# Fitting a helical minibinder to a DUF985 protein

This site on a DUF985 domain-containing protein from Micrococcales poses a mixed chemical problem. Leucine and alanine side chains on its strands lie near glutamates and polar loops, and a binder has to negotiate both kinds of surface while staying folded and soluble.

Target sequence: MRTAEQIIAELKMKPIPGEGAWFVEGPRTQELSSILVLLTSAADGFSAMHQLEIDEGWQWLEGAPAALLRLKESPRRNHGTLTLLSAQRRQMLVRRGVWQGAATMGDWTLLSCWCSPAYRPQHFTLGERDDLTGKFPEYAAEIAALTRP

Starting 90-residue minibinder: MDEETKEIEKFKKLFRIFKKKIKKAARTKNKKGGIVIEFIMKQLKKMLVWFLRLFFRAKASGNKEGMKLKKKLASELLELIEEVIKIWRR

The two are predicted to dock like this:
């Protein structure tokens, strides 16, 4: 089984600024963009909680399962959802405005992530631990696990 | 024995019980069998969410051995969920 370091080298992956984990650019049009993402067990290897102004699909490709947290602000009630992406459940959609973060449950997880419309940096907002915990106190532990001081 | 360890042992017992009930329900393939399968699937999904919460708690505290244990248990639970889907689709 390949190591995370071998995959990063083979795919020429780069760190994702702010969010963490590793990526390489894939197909892109005006309406659709994609990246490959590698989650690793290192401190810089998880996808920190963040929010996009666009929709993002996650697709599990290979490796360990990934644990994903979604947090949705709602006028009636803020709520969260925990999902396991794996060979048994490979795909999910994260709608715009939903906070999301993910960690591998093993040495590494390789994913494909697709955005519609095409991703641009102004779509991205990194979550702040104290702000998210204030809005979602039930998920304080998960937020702590998926944010950086 | 701490509360987390007691809870994990309860889940291990439930895995064994649910495997037996799923196989029995699949053999009957009737309305009663369908109701049992739906109940078990609901419980397995709740258990999966609980293991994911425990995994993140271990991660937040830097407990690498705890993370490995919860990963193993979550993987076993996923295999059981997949088995239920396969059996019921037939």
């Amino acid at each position: 089984m390949r190591t995370a370091e071998q995959i990063i080298a083979e795919l020429k992956m780069k760190p994702i600024p702010g969010e963490g984990a590793w990526f390489v650019e894939g197909p892109r049009t005006q309406e659709l963009s994609s990246i490959l993402v590698l989650l690793t067990s290192a401190a810089d290897g998880f996808s920190a909680m963040h929010q996009l102004e666009i929709d993002e699909g996650w697709q599990w490709l290979e490796g360990a399962p990934a644990a994903l947290l979604r947090l949705k602000e709602s006028p009636r009630r803020n709520h969260g959802t925990l999902t396991l992406l794996s060979a048994q459940r490979r795909q999910m959609l994260v709608r715009r405005g939903v906070w999301q973060g993910a960690a591998t449950m093993g040495d590494w997880t390789l994913l494909s992530c697709w955005c519609s419309p095409a991703y641009r940096p102004q779509h991205f907002t990194l979550g702040e631990r104290d702000d998210l915990t204030g809005k979602f106190p039930e998920y304080a532990a998960e937020i702590a696990a998926l944010t950086r001081p | 024995m701490d509360e987390e360890t007691k809870e994990i042992e309860k889940f291990k017992k439930l895995f064994r019980i649910f495997k037996k009930k799923i196989k029995k329900a699949a053999r009957t393939k009737n309305k009663k069998g369908g109701i049992v399968i739906e109940f078990i699937m609901k419980q397995l999904k709740k258990m999966l969410v609980w293991f994911l919460r425990l995994f993140f708690r271990a991660k937040a505290s830097g407990n690498k051995e705890g993370m490995k244990l919860k990963k193993k248990l979550a993987s076993e639970l996923l295999e059981l969920i997949e088995e239920v889907i396969k059996i019921w689709r037939r």

The binder meets the target with its second and third helices. However plausible they look, all structures and binding effects here are computed, not measured.

## Variant 1: position 48

We begin with phenylalanine in place of Leu48, a second-helix residue resting against target Leu84. Our model suggests that this hinders recognition of the target. The ring still meets target Leu84, but binder Glu82 loses its hydrogen bond to target Gln88, so the extra bulk may shift the fit.

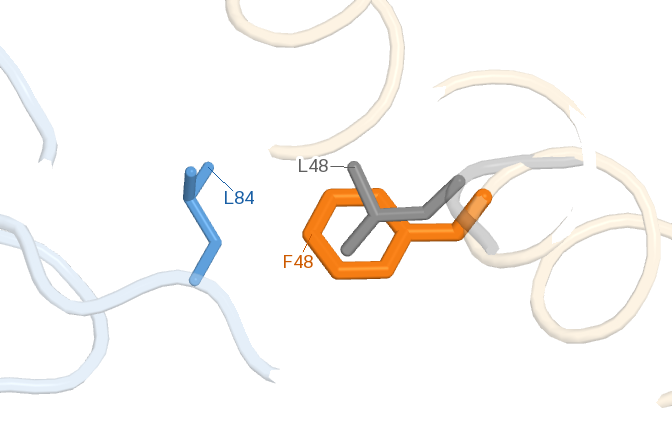
Phenylalanine in place of Leu48 beside target Leu84, with the old side chain gray, the new one orange and the target blue. Throughout, dashed lines are the polar contacts of just the one model drawn; some don't hold up in repeat predictions, and the text doesn't count them.

## Variant 2: position 56

Next comes tyrosine in place of Phe56, whose ring sits among target Ala67, Leu82, Glu142, Ala145 and Leu146. Relative to the running best, predicted binding is essentially unchanged. The hydroxyl hydrogen-bonds to the backbone of target Ala67 and Ala103, but lost contacts with target Phe46 and Ala144 may offset that gain. Phenylalanine stays.

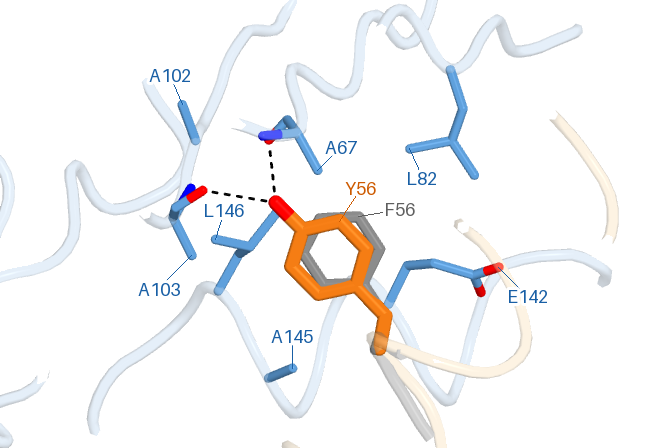
Tyrosine in place of Phe56, with target Ala67, Leu82, Ala103 and Leu146.

## Variant 3: position 71

On the third helix, isoleucine goes in place of Lys71, which lies against target Met105 and Gly106. By the model's reckoning, this variant is a stronger binder, and it becomes the running best. Isoleucine touches only the methionine, while binder Phe55 gains target Ala103. An uncharged, branched side chain probably suits the greasy methionine better than lysine does.

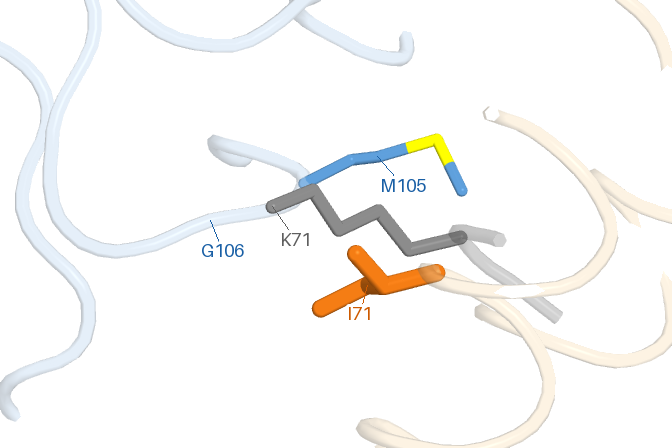
Isoleucine in place of Lys71, with target Met105 and Gly106.

## Variant 4: position 60

Here valine stands in place of Ala60, which faces Ala144 and Ala145 on a target helix. The variant is predicted to be a weaker binder than the running best. Valine keeps both contacts, but binder Lys59 loses its hydrogen bond to the target Ala145 backbone, and binder Phe55 leaves target Ala103. Two extra methyl groups may wedge the helices apart.

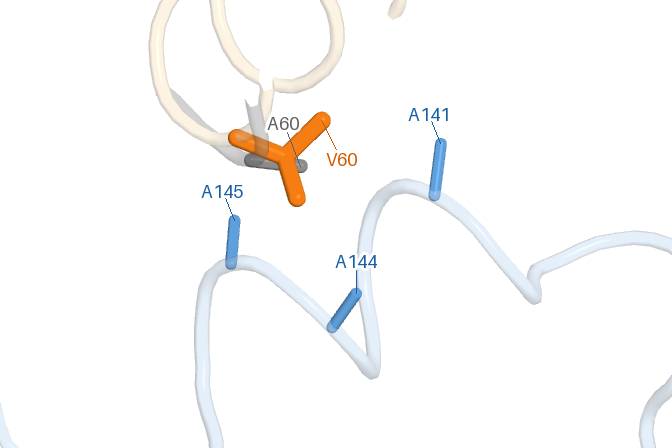
Valine in place of Ala60, with target Ala141, Ala144 and Ala145.

## Variant 5: position 52

Now consider arginine in place of Leu52, which nestles against target Leu82, Thr83, Leu84 and Met105. Were the binder to take this on, the expected result would be a large loss of binding. The model finds no reliable placement, so new contacts cannot be read. Burying a charge in this largely nonpolar patch is the likely difficulty.

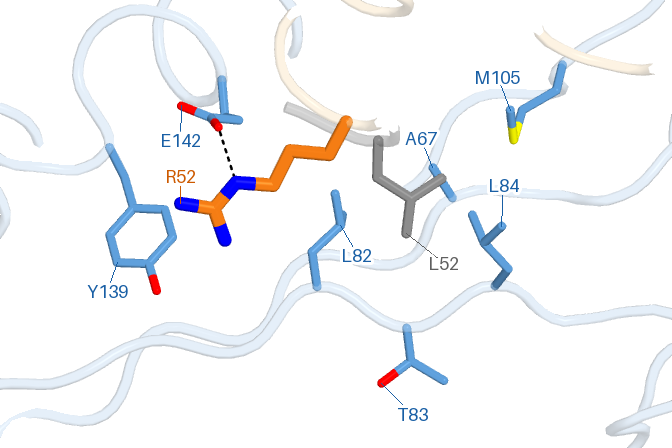
Arginine in place of Leu52, with target Leu82, Thr83, Leu84 and Met105.

## Variant 6: position 54

This variant has glutamine in place of Leu54, which makes no lasting contact with the target. The computed binding verdict is steady. Glutamine also stays clear of the interface, which probably explains the indifference, although binder Phe55 loses target Ala103. Leucine is retained.

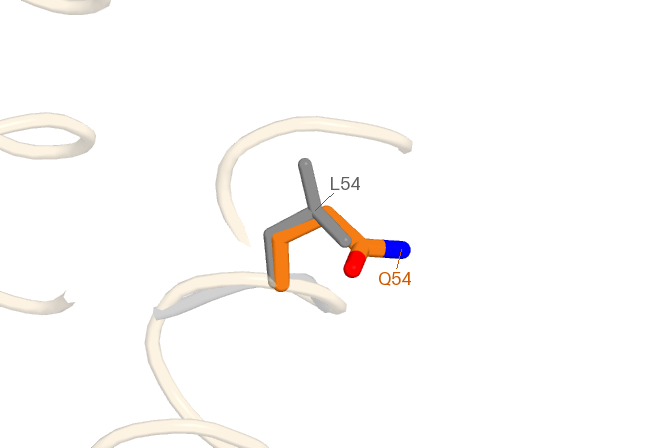
Glutamine in place of Leu54, with no target residue near enough to draw.

## Variant 7: position 55

Tryptophan goes in place of Phe55, which covers target Ala67, Ala103 and Met105. Our model suggests that the substitution impairs recognition. The indole adds target Thr104, but binder Lys59 loses target Phe46 and its backbone hydrogen bond, and binder Ala60 loses target Ala144. The larger ring seems to gain surface at its neighbours' expense.

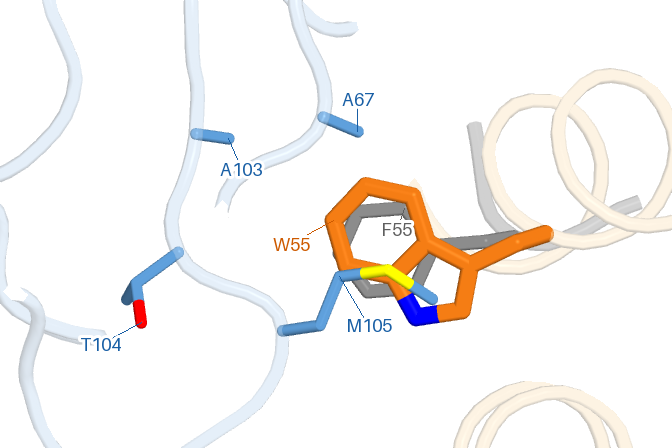
Tryptophan in place of Phe55, with target Ala67, Ala103, Thr104 and Met105.

## Variant 8: position 82

Lysine in place of binder Glu82 reverses a charge that lies against target Gln88. Relative to the running best, modelled binding stays about the same, and the substitution is not kept. Lysine touches the same glutamine, whose neutral amide presumably has little preference between the charges.

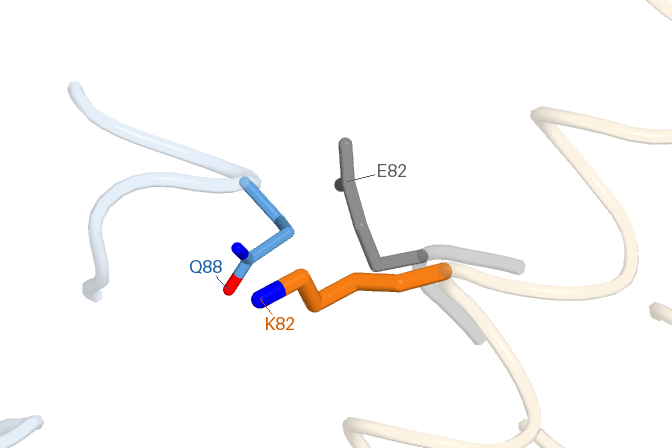
Lysine in place of Glu82, with target Gln88.

## Variant 9: position 59

Next is asparagine in place of Lys59, which runs along target Phe46, Ala103 and Ala145 and hydrogen-bonds to the backbone of the last. By the model's reckoning, this is a far weaker binder than the running best. Asparagine only grazes the two alanines, and binder Ala60 and Ile71 lose their contacts. It is probably too short to reproduce lysine's packing and hydrogen bond.

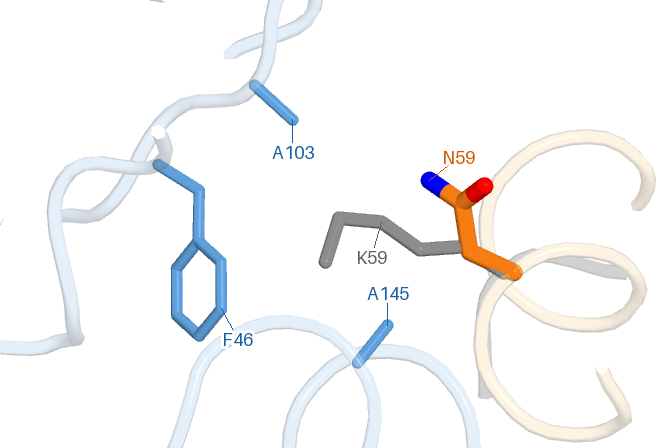
Asparagine in place of Lys59, with target Phe46, Ala103 and Ala145.

## Variant 10: positions 52, 56, 59 and 60

Four substitutions arrive together: threonine in place of Leu52, serine in place of both Phe56 and Ala60, and phenylalanine in place of Lys59. The originals span the site from target Leu84 to Ala145. This variant is predicted to bind far more weakly, and no dependable complex emerges. Lost central packing is a likely cause, though no single substitution can be blamed.

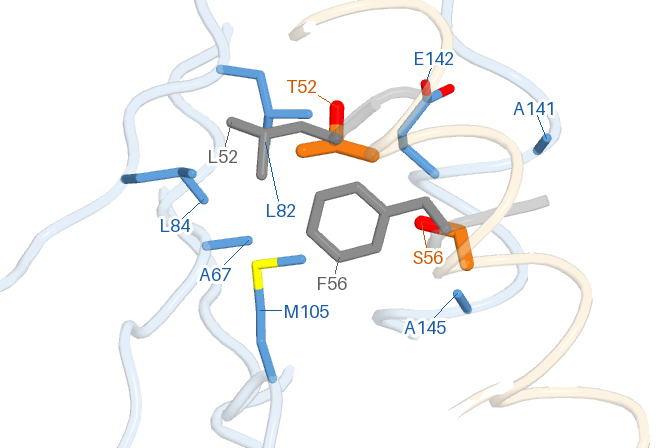
Serine in place of Phe56 and threonine in place of Leu52, with target Ala67, Leu82, Leu84 and Met105.

## Variant 11: positions 48, 53, 71 and 78

Here aspartate, glutamate, methionine and lysine stand in place of Leu48, Arg53, Ile71 and Leu78, respectively. Both leucines touch target Leu84 and the isoleucine touches target Met105. The arginine forms a salt bridge with target Glu142 and a hydrogen bond to the target Glu138 backbone. Were the binder to adopt all four, the model would expect a large loss of binding.

Binder Glu53 now puts a like charge near target Glu142, while binder Asp48 and Lys78 scarcely reach the surface. Binder Met71 keeps target Met105. Repulsion and poorer packing plausibly act together.

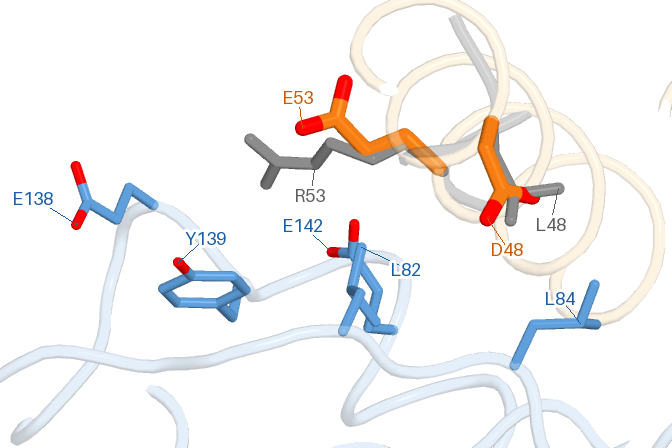
Glutamate in place of Arg53 and aspartate in place of Leu48, with target Leu84, Glu138, Tyr139 and Glu142.

## Variant 12: position 74

Valine goes in place of Ala74, which only brushes target Met105. The computed binding verdict is improved, making this the running best. Valine now sits properly against the methionine, although contacts with target Ala103 and Pro65 lapse elsewhere. There appears to be a gap to fill here, unlike at binder position 60.

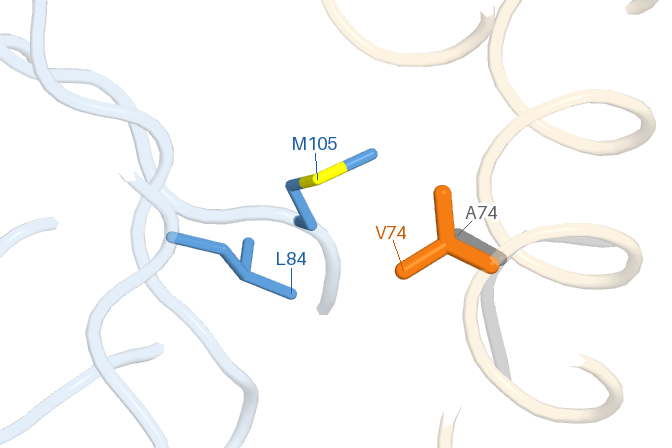
Valine in place of Ala74, with target Leu84 and Met105.

## Variant 13: positions 1, 48, 57 and 82

This variant has leucine in place of Met1, glutamate in place of Leu48, and lysine in place of both Arg57 and Glu82. The methionine has no steady contact, the old leucine rests on target Leu84, and the other two skim target Ala141 and Gln88. Relative to the running best, predicted binding improves, and all four are carried forward.

Binder Glu48 still lies against target Leu84, presumably through its methylene groups, and binder Lys82 settles on target Gln88. Binder Val74 gains target Leu84, and binder Leu78 gains target Pro65 and Ser86. The third helix may be seated better, but the credit cannot be assigned to any one substitution.

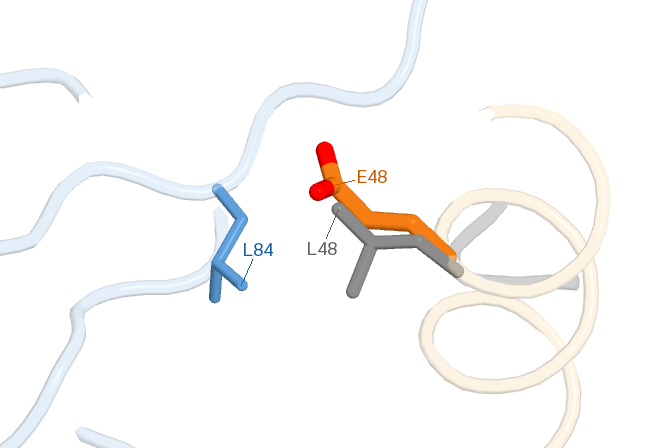
Glutamate in place of Leu48, with target Leu84.

## Variant 14: positions 56, 74, 78 and 82

Methionine, isoleucine, proline and asparagine go in place of Phe56, Val74, Leu78 and Lys82, respectively. The ring occupies its pocket by target Ala67 and Leu82, while the others cover target Met105, Leu84, Pro65, Ser86 and Gln88. By the model's reckoning, the variant is much weaker than the running best. Binder Met56 misses target Leu82, and binder Pro78 gives up target Pro65 and Ser86. Proline, lacking a backbone NH, may also distort the helix.

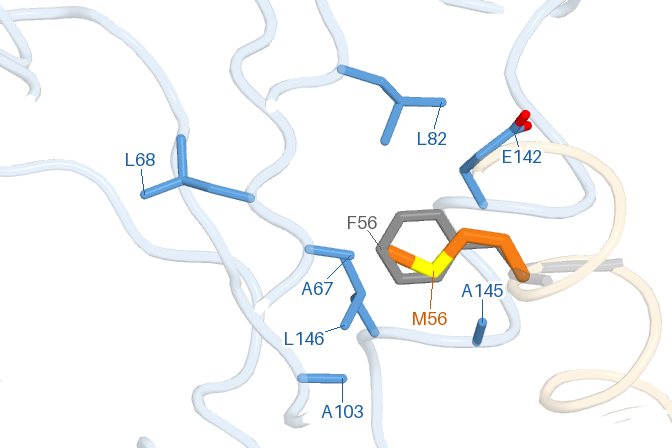
Methionine in place of Phe56, with target Ala67, Leu82, Ala145 and Leu146.

## Variant 15: positions 57, 59, 78 and 82

Now serine, glutamate, glutamine and arginine stand in place of Lys57, Lys59, Leu78 and Lys82. In that order, the originals brush target Ala141, hydrogen-bond to target Ala145, cover target Pro65, Leu84 and Ser86, and touch target Gln88. The variant is computed to be a far weaker binder.

Binder Gln78 forms hydrogen bonds to target Ser86 and the target Leu84 backbone, but binder Glu59 keeps only a glancing contact. A carboxylate cannot donate to a backbone carbonyl as lysine can, and the new bonds apparently fail to compensate.

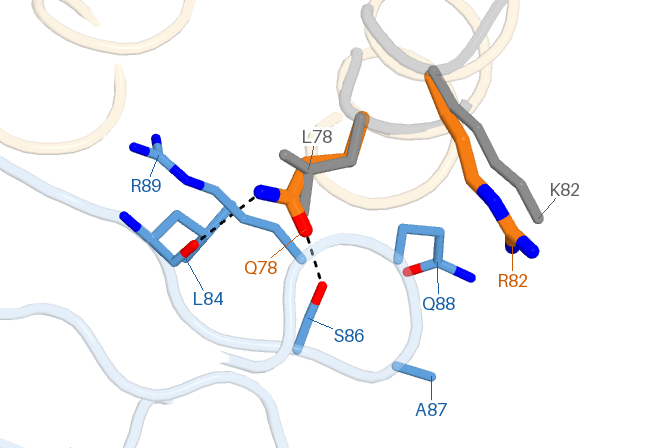
Glutamine in place of Leu78 and arginine in place of Lys82 near target Leu84, Ser86 and Gln88, with the old binder overlaid on the new pose.

## Variant 16: positions 48, 52, 56 and 74

Lysine, methionine, serine and glutamate go in place of Glu48, Leu52, Phe56 and Val74, which together cover target Ala67, Leu82, Leu84, Met105 and Leu146. Were the binder to take these on, predicted binding would fall sharply. The model cannot place this variant with confidence. Removing the ring and bringing a charge to target Met105 could each undermine the nonpolar interface.

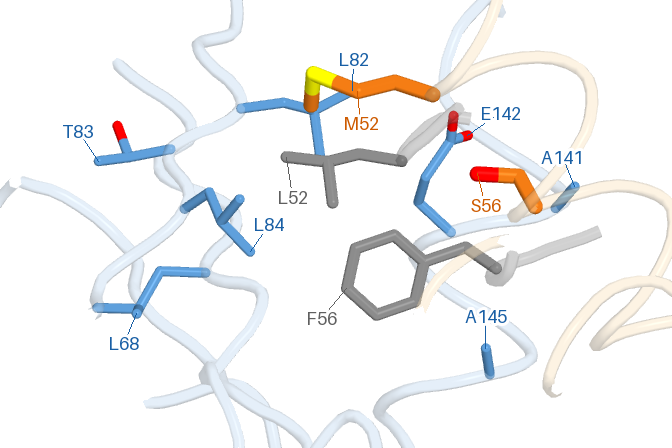
Methionine in place of Leu52 and serine in place of Phe56 near target Leu82, Leu84 and Glu142, with the variant overlaid on the earlier pose.

## Variant 17: position 48

Tyrosine goes in place of Glu48, which leans on target Leu84. The modelled binding verdict is worsened. Tyrosine keeps that contact, but binder Leu52 loses target Thr83, and binder Leu78 loses target Pro65 and Ser86. As with phenylalanine earlier, a ring here seems to disturb other contacts without adding any.

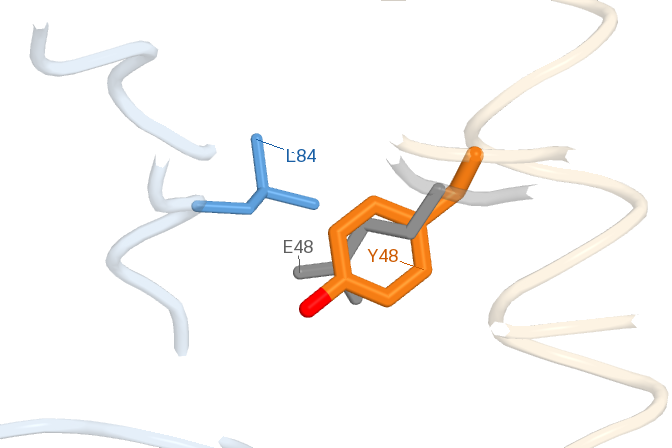
Tyrosine in place of Glu48, with target Leu84.

## Variant 18: positions 52, 56, 57 and 59

Valine, isoleucine, glutamate and alanine stand in place of Leu52, Phe56, Lys57 and Lys59. The first two originals share target Ala67 and Leu82, while the lysines face target Ala141 and Ala145. Our model suggests that the combination severely hinders recognition. No trustworthy arrangement is found, so we can only infer that the shorter side chains leave the site underfilled.

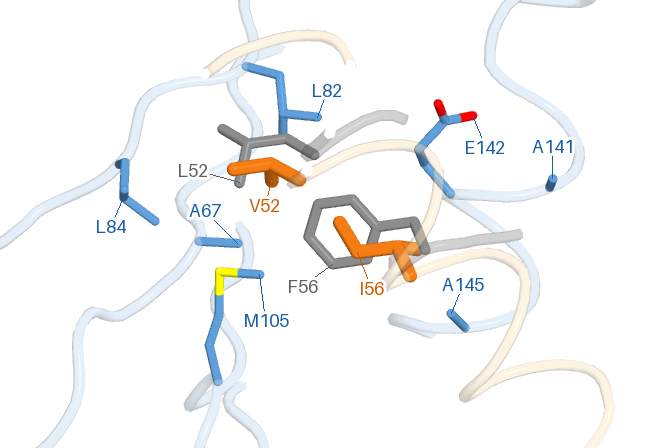
Isoleucine in place of Phe56 and valine in place of Leu52, with target Ala67, Leu82, Met105 and Ala145.

## The best design and what the target wants

The overall best is variant 13, predicted to bind far better than the starting design. It carries the substituted residues Leu1, Glu48, Lys57, Ile71, Val74 and Lys82.

Final sequence: LDEETKEIEKFKKLFRIFKKKIKKAARTKNKKGGIVIEFIMKQLKKMEVWFLRLFFKAKASGNKEGMKLKIKLVSELLELIKEVIKIWRR

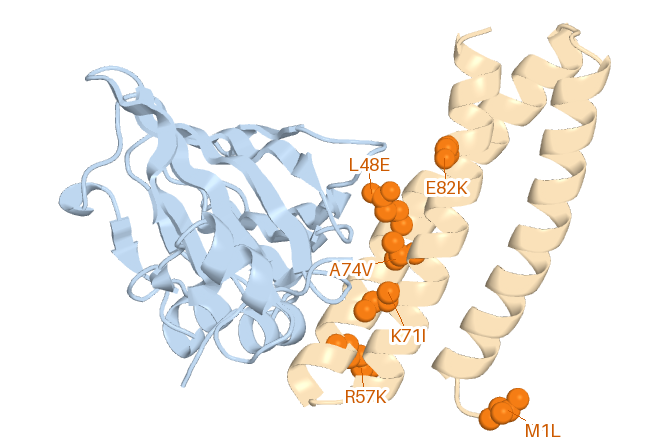
The final complex, with the target pale blue, the binder pale orange and side chains that differ from the start as orange spheres.

The predictions favor a nonpolar centre on the binder's second helix, with Leu52, Phe55 and Phe56 covering target Ala67, Leu82, Leu84 and Met105. Tyrosine is tolerated at binder position 56. Beside this centre, they favor a long Lys59 that reaches the target Ala145 backbone and a small Ala60 that lets the helices approach. Binder Arg53 complements target Glu142, though it is never varied alone.

On the third helix, the predictions favor branched aliphatic side chains, Ile71 and Val74, against target Met105, each supported by a single substitution. Binder Leu78 extends that packing, while position 82 accepts either charge. They disfavor arginine at binder position 52, aromatic rings at 48, extra bulk at 55 or 60, and a shorter residue at 59. On the weaker evidence of combined substitutions, they also argue against losing the ring at 56, placing an acid at 53 or putting proline in the third helix.